Antibody Fv variants against a Paenibacillus WYL domain-containing protein

The target was a WYL domain-containing protein from Paenibacillus: MIQNYIGRTVQIIYNDRNRKISIRTIEVRAVRDSKVKAFCLDANAPRTFNIEQIIDVELVKQRAG

The starting Fv, with VH and VL each numbered sequentially, was: VH: QVQLVQSGAEVKKPGASVKVSCKASGYTFDFPTINWVRQAPRQGLEWMGMINLFNNEPRYAQKFKDRVTMTRDTSTSTVYMELSSLRSEDTAVYYCARPDWYSDGDLLSYWGQGTLVTVSS VL: DIVMTQTPLSLSVTPGQPASISCRSSESLVDDDGNNYLYWYLHKPGQPPQLLIYLASDRASGVPDRFSGSGSGTDFTLKISRVEAEDVGVYYCMQHYQDPITFGGGTKVEIK

The predicted pose of the binder on its target:
Amino acid sequence: MIQNYIGRTVQIIYNDRNRKISIRTIEVRAVRDSKVKAFCLDANAPRTFNIEQIIDVELVKQRAG
Amino acid sequence: QVQLVQSGAEVKKPGASVKVSCKASGYTFDFPTINWVRQAPRQGLEWMGMINLFNNEPRYAQKFKDRVTMTRDTSTSTVYMELSSLRSEDTAVYYCARPDWYSDGDLLSYWGQGTLVTVSS
Amino acid sequence: DIVMTQTPLSLSVTPGQPASISCRSSESLVDDDGNNYLYWYLHKPGQPPQLLIYLASDRASGVPDRFSGSGSGTDFTLKISRVEAEDVGVYYCMQHYQDPITFGGGTKVEIK
Repeated sequence: MIQNYIGRTVQIIYNDRNRKISIRTIEVRAVRDSKVKAFCLDANAPRTFNIEQIIDVELVKQRAG
Repeated sequence: QVQLVQSGAEVKKPGASVKVSCKASGYTFDFPTINWVRQAPRQGLEWMGMINLFNNEPRYAQKFKDRVTMTRDTSTSTVYMELSSLRSEDTAVYYCARPDWYSDGDLLSYWGQGTLVTVSS
Repeated sequence: DIVMTQTPLSLSVTPGQPASISCRSSESLVDDDGNNYLYWYLHKPGQPPQLLIYLASDRASGVPDRFSGSGSGTDFTLKISRVEAEDVGVYYCMQHYQDPITFGGGTKVEIK
């Protein structure tokens, strides 16, 4: 569930309103009302995603220092 | 009602630093960012940066990144903006602001009362 | 940085008459889901800025319905159907389609 990733960086597979599939790397900030508020690293900006349009979620593994 | 309460007005000399505090009080939504915006006399609004309260990581506007530090006191609901190497052009009212849930992005729904910082020789 | 250009710089309006403010962005503000990351604020002297419109067209809580926003992409408009004395101040558009947040230069609205 995406709400288990609040405060984490994840990759999502997202189906936009035009039914285009994309991979987004996001820092999850909040989940409420079927929406995810996040900072999108690809856009370098905050974004809101609809939970029903998230196809898959994968935790981004931390790189070795 | 949500309030962001800022520290009082300050008078500084060029070359000094100023540290402005912003404390949340009252009801708030769980959206974990605080933004800083300033307005110089007879000028428009200018975004300085923000701090993510979940991970304490700031993001600064490029214009200010070498002079600004934004921090959070983890024991209170207080954030700080410190601006160093002050010059007369830094005379402005400094605002903290945060989004609410209904605004997408780091939209500035709740604003502090503002802190006048005057930089004069 | 996305540049936000407002016109006019000032408006002098007879009470009860409409007002219209234009905002143009240097880049499109619409995302893949059709959201326009464009916002309108009113800044009265001695008070913090007040959010009026979010996502180009949605009124913030408590904002009277005489305020409306429209537009998409790069061209946006704020309309006040009947200007009242309490509407005096400087109006700003703002974008957060991408960092950094940028504001328009402002439009001063006053009663004549």

Nothing was measured in the lab, and every structure and outcome here came from a computational prediction.

The VH S103E variant was predicted to be about as good a binder as the starting design, which remained the baseline. In CDR-H3, VH S103 had only grazed target K37, whereas the glutamate made a backbone hydrogen bond to it. Hydrogen bonds also appeared from VH N55 to target E27 and from VH Y102 to target R32. Such bonds replace bonds to water, which may be why they brought no net benefit.

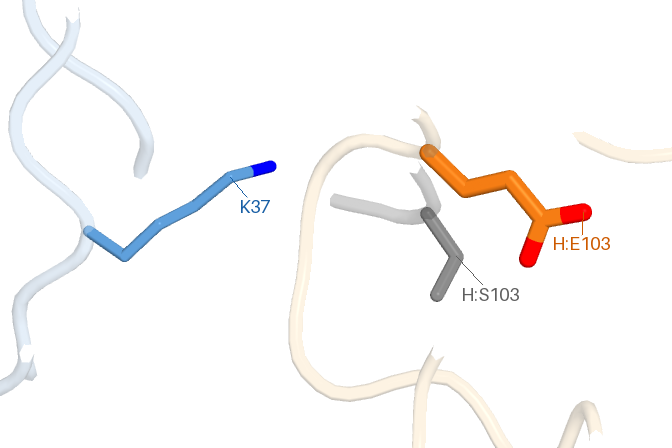
VH S103E beside target K37, with the old side chain in gray, the new one in orange and target residues in blue. Each close-up shows one of several predicted models, with close polar atoms joined by dashes; only those that persist from model to model count as bonds in the text.

Modeling suggested that with VH F54A/VL H96M the binder retained its affinity, and neither mutation was kept. In CDR-H2, VH F54 had rested against target I6 and G7, while the small alanine scarcely reached G7. In CDR-L3, methionine at VL 96 lay against target P46 as histidine had. The phenyl ring seemed dispensable, although opposing effects of the two mutations could have cancelled.

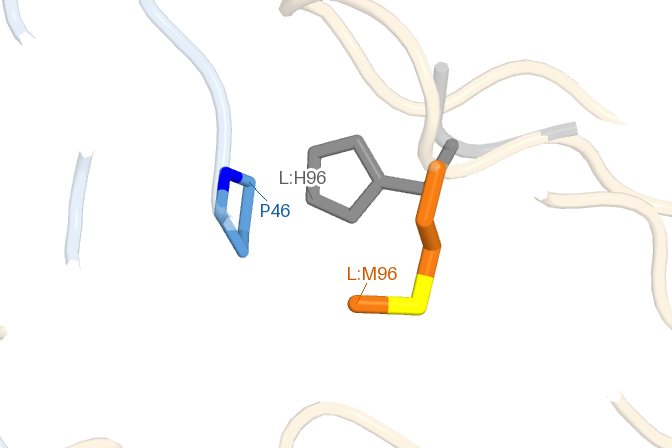
VL H96M, shown with target P46.

Given VL D31L, the binder was expected to bind the target worse, so the baseline stood. This CDR-L1 aspartate had made only glancing contact with target R47. The leucine variant could not be placed reliably on the target, so its contacts offered no explanation. One possibility was that a negative charge near the arginine helped even without close contact, something a hydrophobic side chain could not replace.

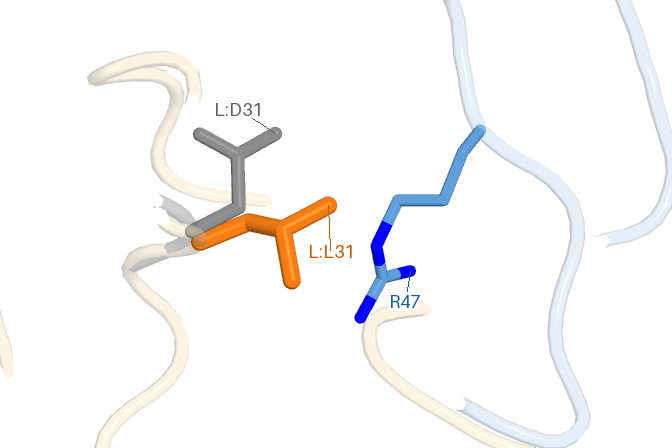
VL D31L near target R47, with the variant laid onto the earlier design's pose.

With VL D32R, predicted binding stayed put, and the aspartate was retained. In CDR-L1, VL D32 had formed a salt bridge with target R24 while pressing against the like-charged target D16. Arginine made a backbone hydrogen bond to target N18 but brought its positive charge close to target R24. Elsewhere, VH T33 gained contact with target R29, and VH W101 with target K35 and the backbone of target R32. With both an acid and a base nearby, either charge at VL 32 probably involved a compromise.

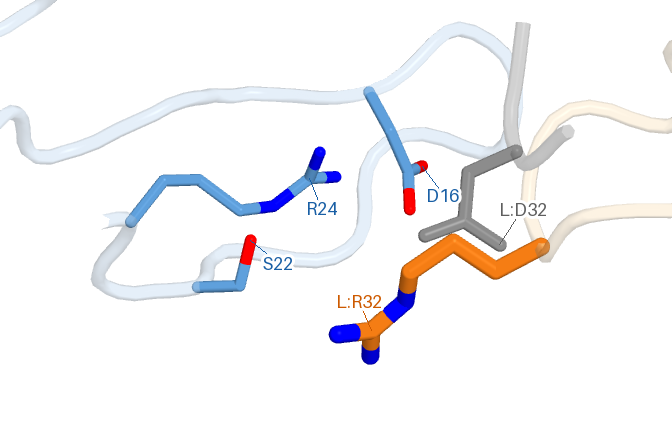
VL D32R among target D16, S22 and R24.

The binder bearing VH W101Y outperformed the baseline in the predictions and replaced it. The CDR-H3 tryptophan had lain across target A30, V31, R32 and K37, yet the tyrosine held no consistent contact with the target. The contacts therefore did not explain the gain. A smaller, more polar aromatic ring may simply have been easier for the loop to accommodate.

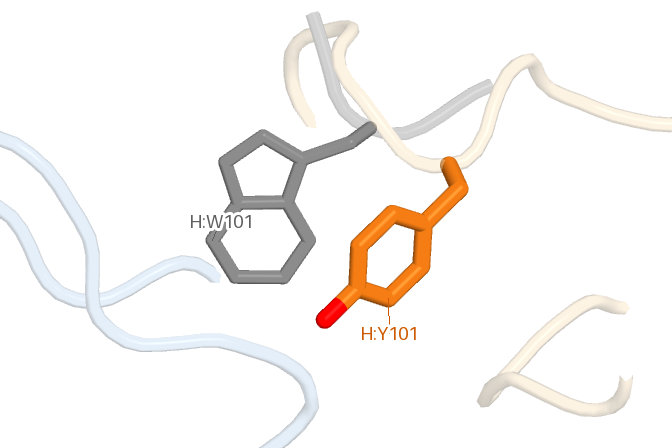
VH W101Y, with the old binder laid onto the new pose and no target residue close enough to be drawn.

Introducing VL D31K greatly weakened predicted binding, and the mutation was dropped. In this baseline, VL D31 lightly touched target R47 and T48, while the lysine variant had no dependable pose. Leucine and lysine had both removed the negative charge, and lysine also put a positive one near an arginine. That fitted an electrostatic role for the aspartate, although a role in shaping CDR-L1 was also possible.

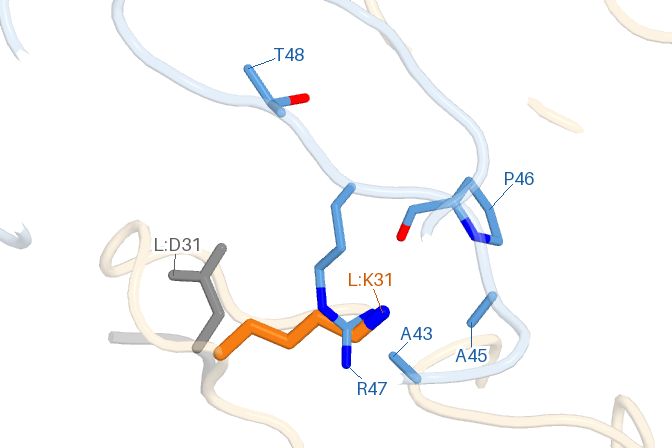
VL D31K with target A43, A45, P46, R47 and T48, the variant laid onto the earlier design's pose.

The VL H96Y variant was predicted to be a far better binder than the baseline and was carried forward. Histidine at this CDR-L3 position had contacted target P46, while tyrosine covered both target A45 and P46. Alanine and proline offer nonpolar surfaces that suit a broad aromatic ring. The wider coverage plausibly explained the gain, particularly as methionine, in the earlier double mutant, had reached only the proline.

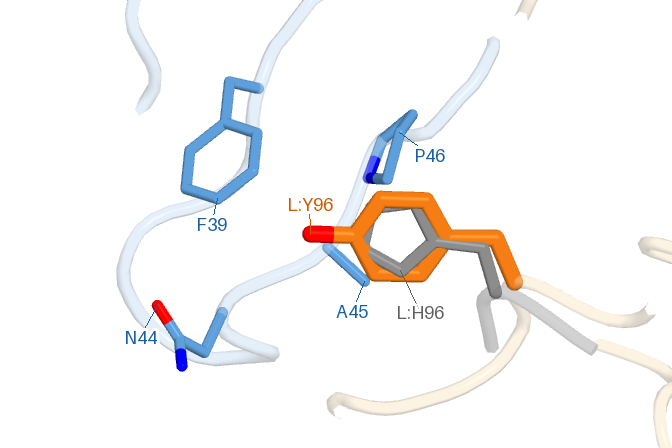
VL H96Y with target F39, N44, A45 and P46.

Modeling suggested that the binder lost affinity upon VH Y101E, so tyrosine stayed. In the current baseline, VH Y101 leaned on target R29 and hydrogen-bonded to it. Glutamate might in principle have paired with that arginine, but it found no stable partner on the target. The position appeared to benefit more from an aromatic surface than from a complementary charge.

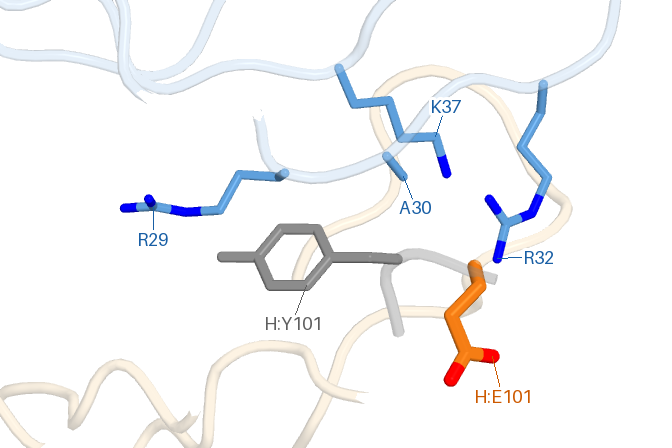
VH Y101E with target R29, A30, R32 and K37.

Given VH F54H, the binder was expected to bind much as before, and the baseline was unchanged. VH F54 now sat against target G7, R8, E27 and R29, whereas histidine only brushed target G7. As with alanine earlier, losing this packing carried no evident cost. The phenylalanine probably contributed less than its many neighbors suggested.

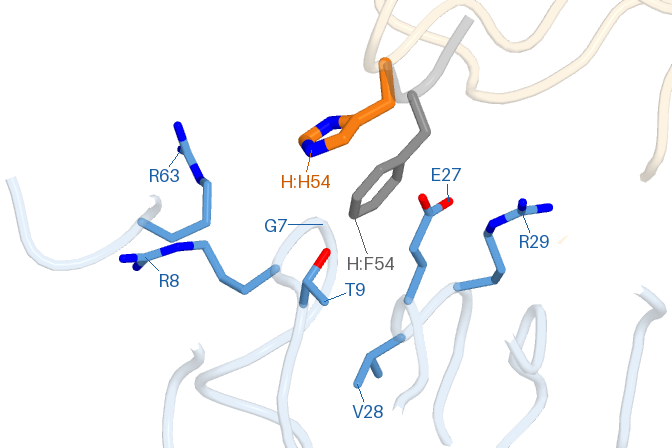
VH F54H with nearby target residues, including G7, R8, E27 and R29.

With VH D104G, predicted binding went up, and this variant became the baseline. The CDR-H3 aspartate had made no lasting target contact, and glycine only skimmed target R32. The larger changes were around it: VH Y101 moved from target R29 to target K37, VH Y102 settled against target A30, and VH P32 met target R29. Glycine permits backbone angles that other residues disfavor, so it may have let the loop seat its tyrosines better. Removing an unpartnered charge could also have helped.

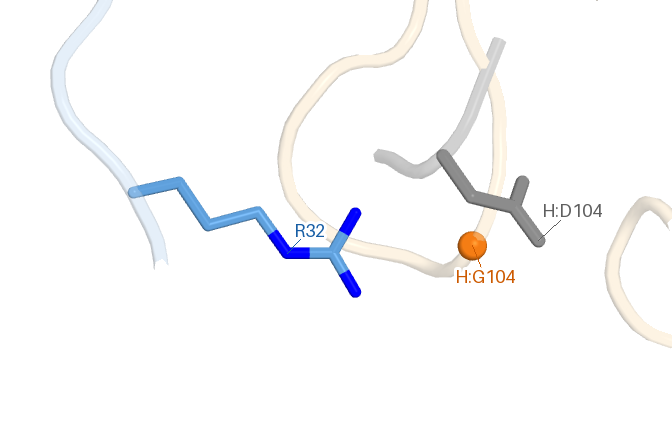
VH D104G near target R32.

The binder bearing VH Y102E/G104P fell far short of the baseline in the predictions and was set aside. VH Y102 had packed against target A30 and R32, while glutamate offered only a backbone hydrogen bond to that arginine. At VH 104, proline exchanged glycine's faint contact with target R32 for a backbone hydrogen bond to target K37. Lost ring packing, an added charge or a stiffened loop could each have hurt, and this variant could not separate them.

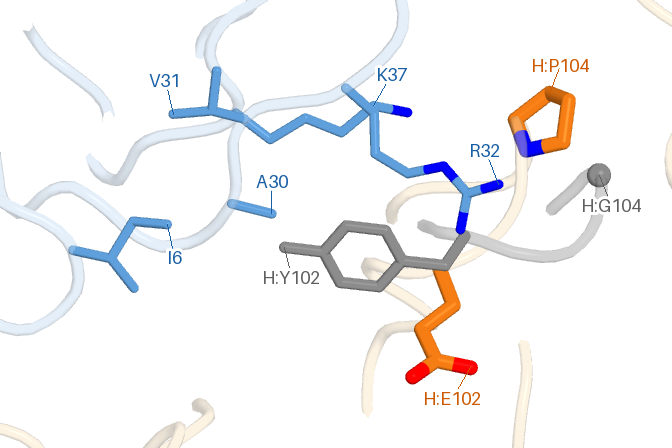
VH Y102E/G104P with target I6, A30, V31, R32 and K37.

Introducing VH Y102V left predicted binding about as it was, and the mutation was not kept. Valine gave up the tyrosine's packing and only just reached target R32. Meanwhile, VH F31 gained contact with target I6 and G7, and VH Y101 took over from VH P32 against target R29, perhaps compensating. A ring at VH 102 thus seemed optional, which pointed to the glutamate, the proline or their combination as the source of the preceding loss.

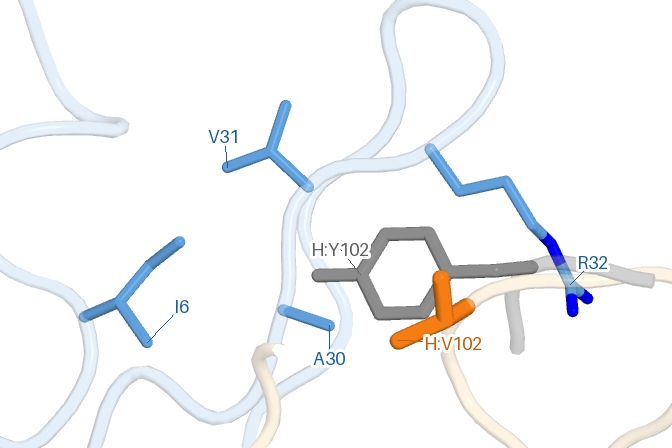
VH Y102V with target I6, A30, V31 and R32.

The VH Y101R variant was predicted to be a far worse binder than the baseline and was discarded. VH Y101 had rested on target A30 and K37 and made a backbone hydrogen bond to target R32. Arginine kept no steady contact, and neighboring VH Y102 also lost its hold on target A30. Repulsion from target R29, R32 and K37 was a plausible contributor. Since glutamate had also fared poorly here, however, the shared problem was probably loss of the aromatic ring.

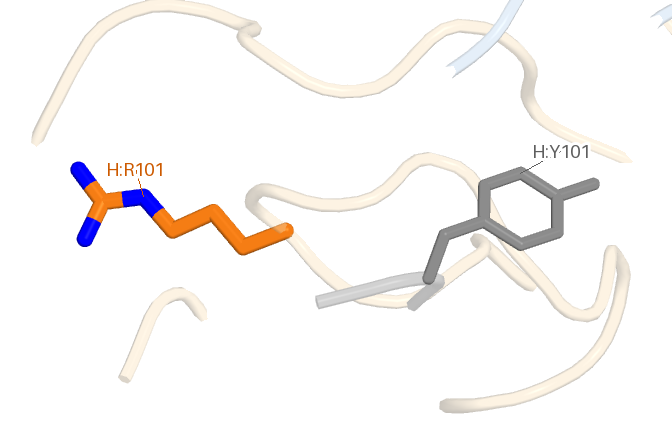
VH Y101R, with the old binder laid onto the new pose and no target residue near enough to be drawn.

Modeling suggested that VL N35S/Y97W cost the binder affinity, so the baseline held. In CDR-L1, VL N35 had hydrogen-bonded to the backbone of target T48, and the shorter serine made no persistent contact. In CDR-L3, tryptophan at VL 97 preserved the tyrosine's packing and backbone hydrogen bond with target R47. Elsewhere, VH F31 met target G7 and VH P32 left target R29. The missing asparagine bond looked the likelier cause, though the pair alone could not establish that.

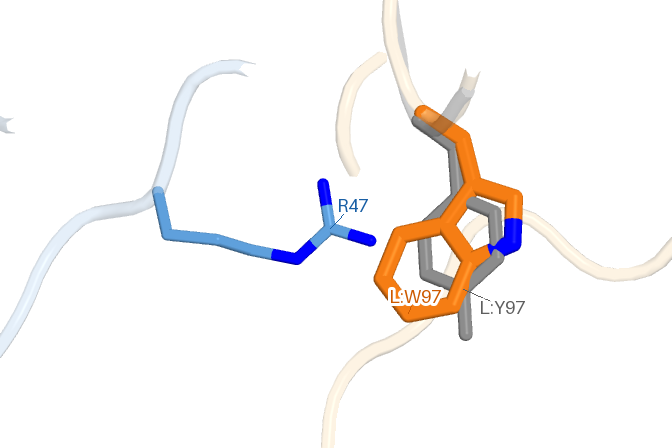
VL Y97W, one of the two mutations, beside target R47.

Given VH R59N/P99D, the binder was expected to bind better, and both mutations entered the baseline. In CDR-H2, VH R59 had lain against target F39 and hydrogen-bonded to target N44, whereas asparagine made no regular contact. In CDR-H3, VH P99 had lacked a consistent target partner, and aspartate lightly touched target R29. These contacts did not readily explain the gain. Both mutations made the binder more negative, which may have suited a site rich in basic residues, but neither could be credited separately.

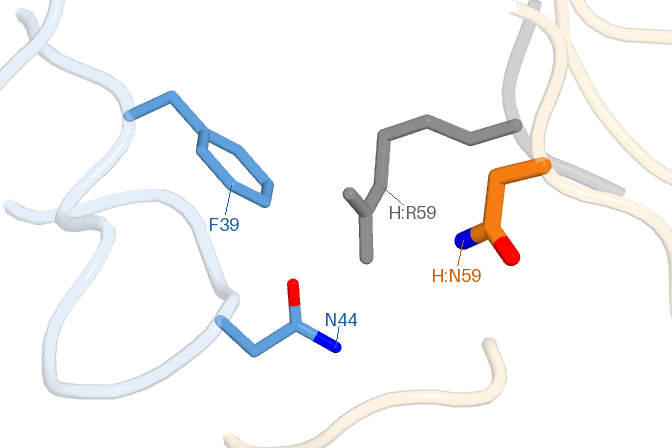
VH R59N with target F39 and N44.

With VL Y97W alone, predicted binding held level, and tyrosine was retained. Tryptophan again reproduced the packing and backbone hydrogen bond with target R47, although the salt bridge between VL D32 and target R24 disappeared. Either ring seemed adequate here. This strengthened the inference that VL N35S had caused the earlier loss, with the caveat that the baseline had since changed.

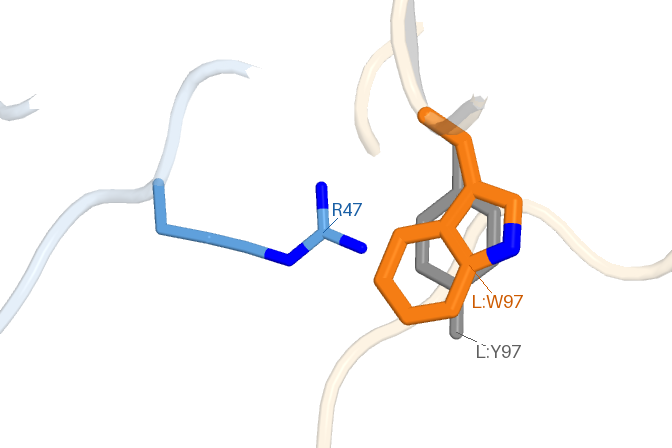
VL Y97W beside target R47.

The binder bearing VH F54L performed like the baseline in the predictions and did not replace it. Leucine kept the phenylalanine's contacts with target G7 and E27 but not with target R29. Taken with the alanine and histidine variants, this suggested a position tolerant of quite different side chains.

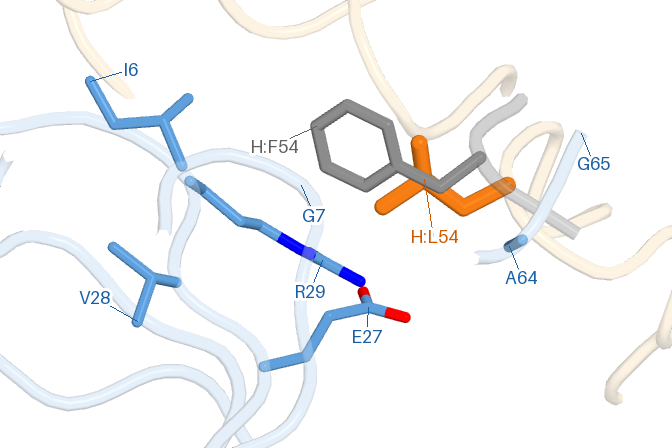
VH F54L with nearby target residues, including I6, G7, E27 and R29.

The best design overall carried VH R59N/P99D/W101Y/D104G and VL H96Y. It was predicted to bind far better than the starting design, and its interface was modeled with confidence.

Its sequence was: VH: QVQLVQSGAEVKKPGASVKVSCKASGYTFDFPTINWVRQAPRQGLEWMGMINLFNNEPNYAQKFKDRVTMTRDTSTSTVYMELSSLRSEDTAVYYCARDDYYSGGDLLSYWGQGTLVTVSS VL: DIVMTQTPLSLSVTPGQPASISCRSSESLVDDDGNNYLYWYLHKPGQPPQLLIYLASDRASGVPDRFSGSGSGTDFTLKISRVEAEDVGVYYCMQYYQDPITFGGGTKVEIK

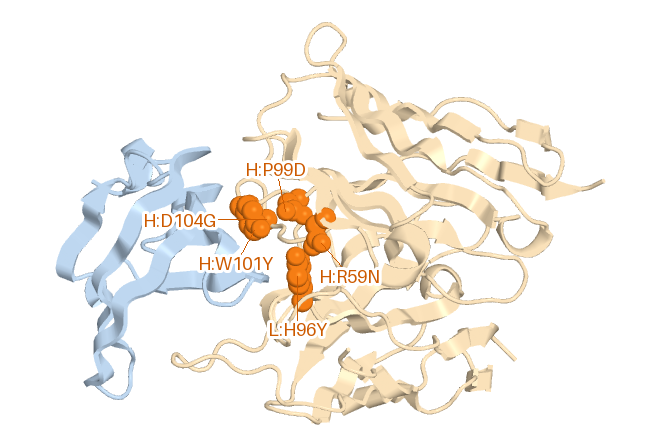
The whole final complex, with the target in pale blue, the binder in pale orange and the side chains that differ from the start as orange spheres.

The predictions favored a binder that brought aromatic rings to two parts of this target. At target A45 to T48, they favored tyrosine at VL 96 over the alanine and proline, and either tyrosine or tryptophan at VL 97 against target R47. Nearby, they preferred aspartate at VL 31 and probably asparagine at VL 35, which reached the backbone of target T48. At target A30, R32 and K37, they favored tyrosine at VH 101, supported by glycine at VH 104. Asparagine at VH 59 and aspartate at VH 99 were favored as a pair.

The final model also placed VL D33 against target Y14, R17 and Q53, VL Y37 against target R47 and T48, and VH D106 in a salt bridge with target K37, though no variant tested those positions. VH 54, VH 103 and VL 32 tolerated the replacements tried, and VH 102 accepted valine. The predictions argued against leucine or lysine at VL 31, glutamate or arginine at VH 101, the combination VH Y102E/G104P and, less certainly, serine at VL 35.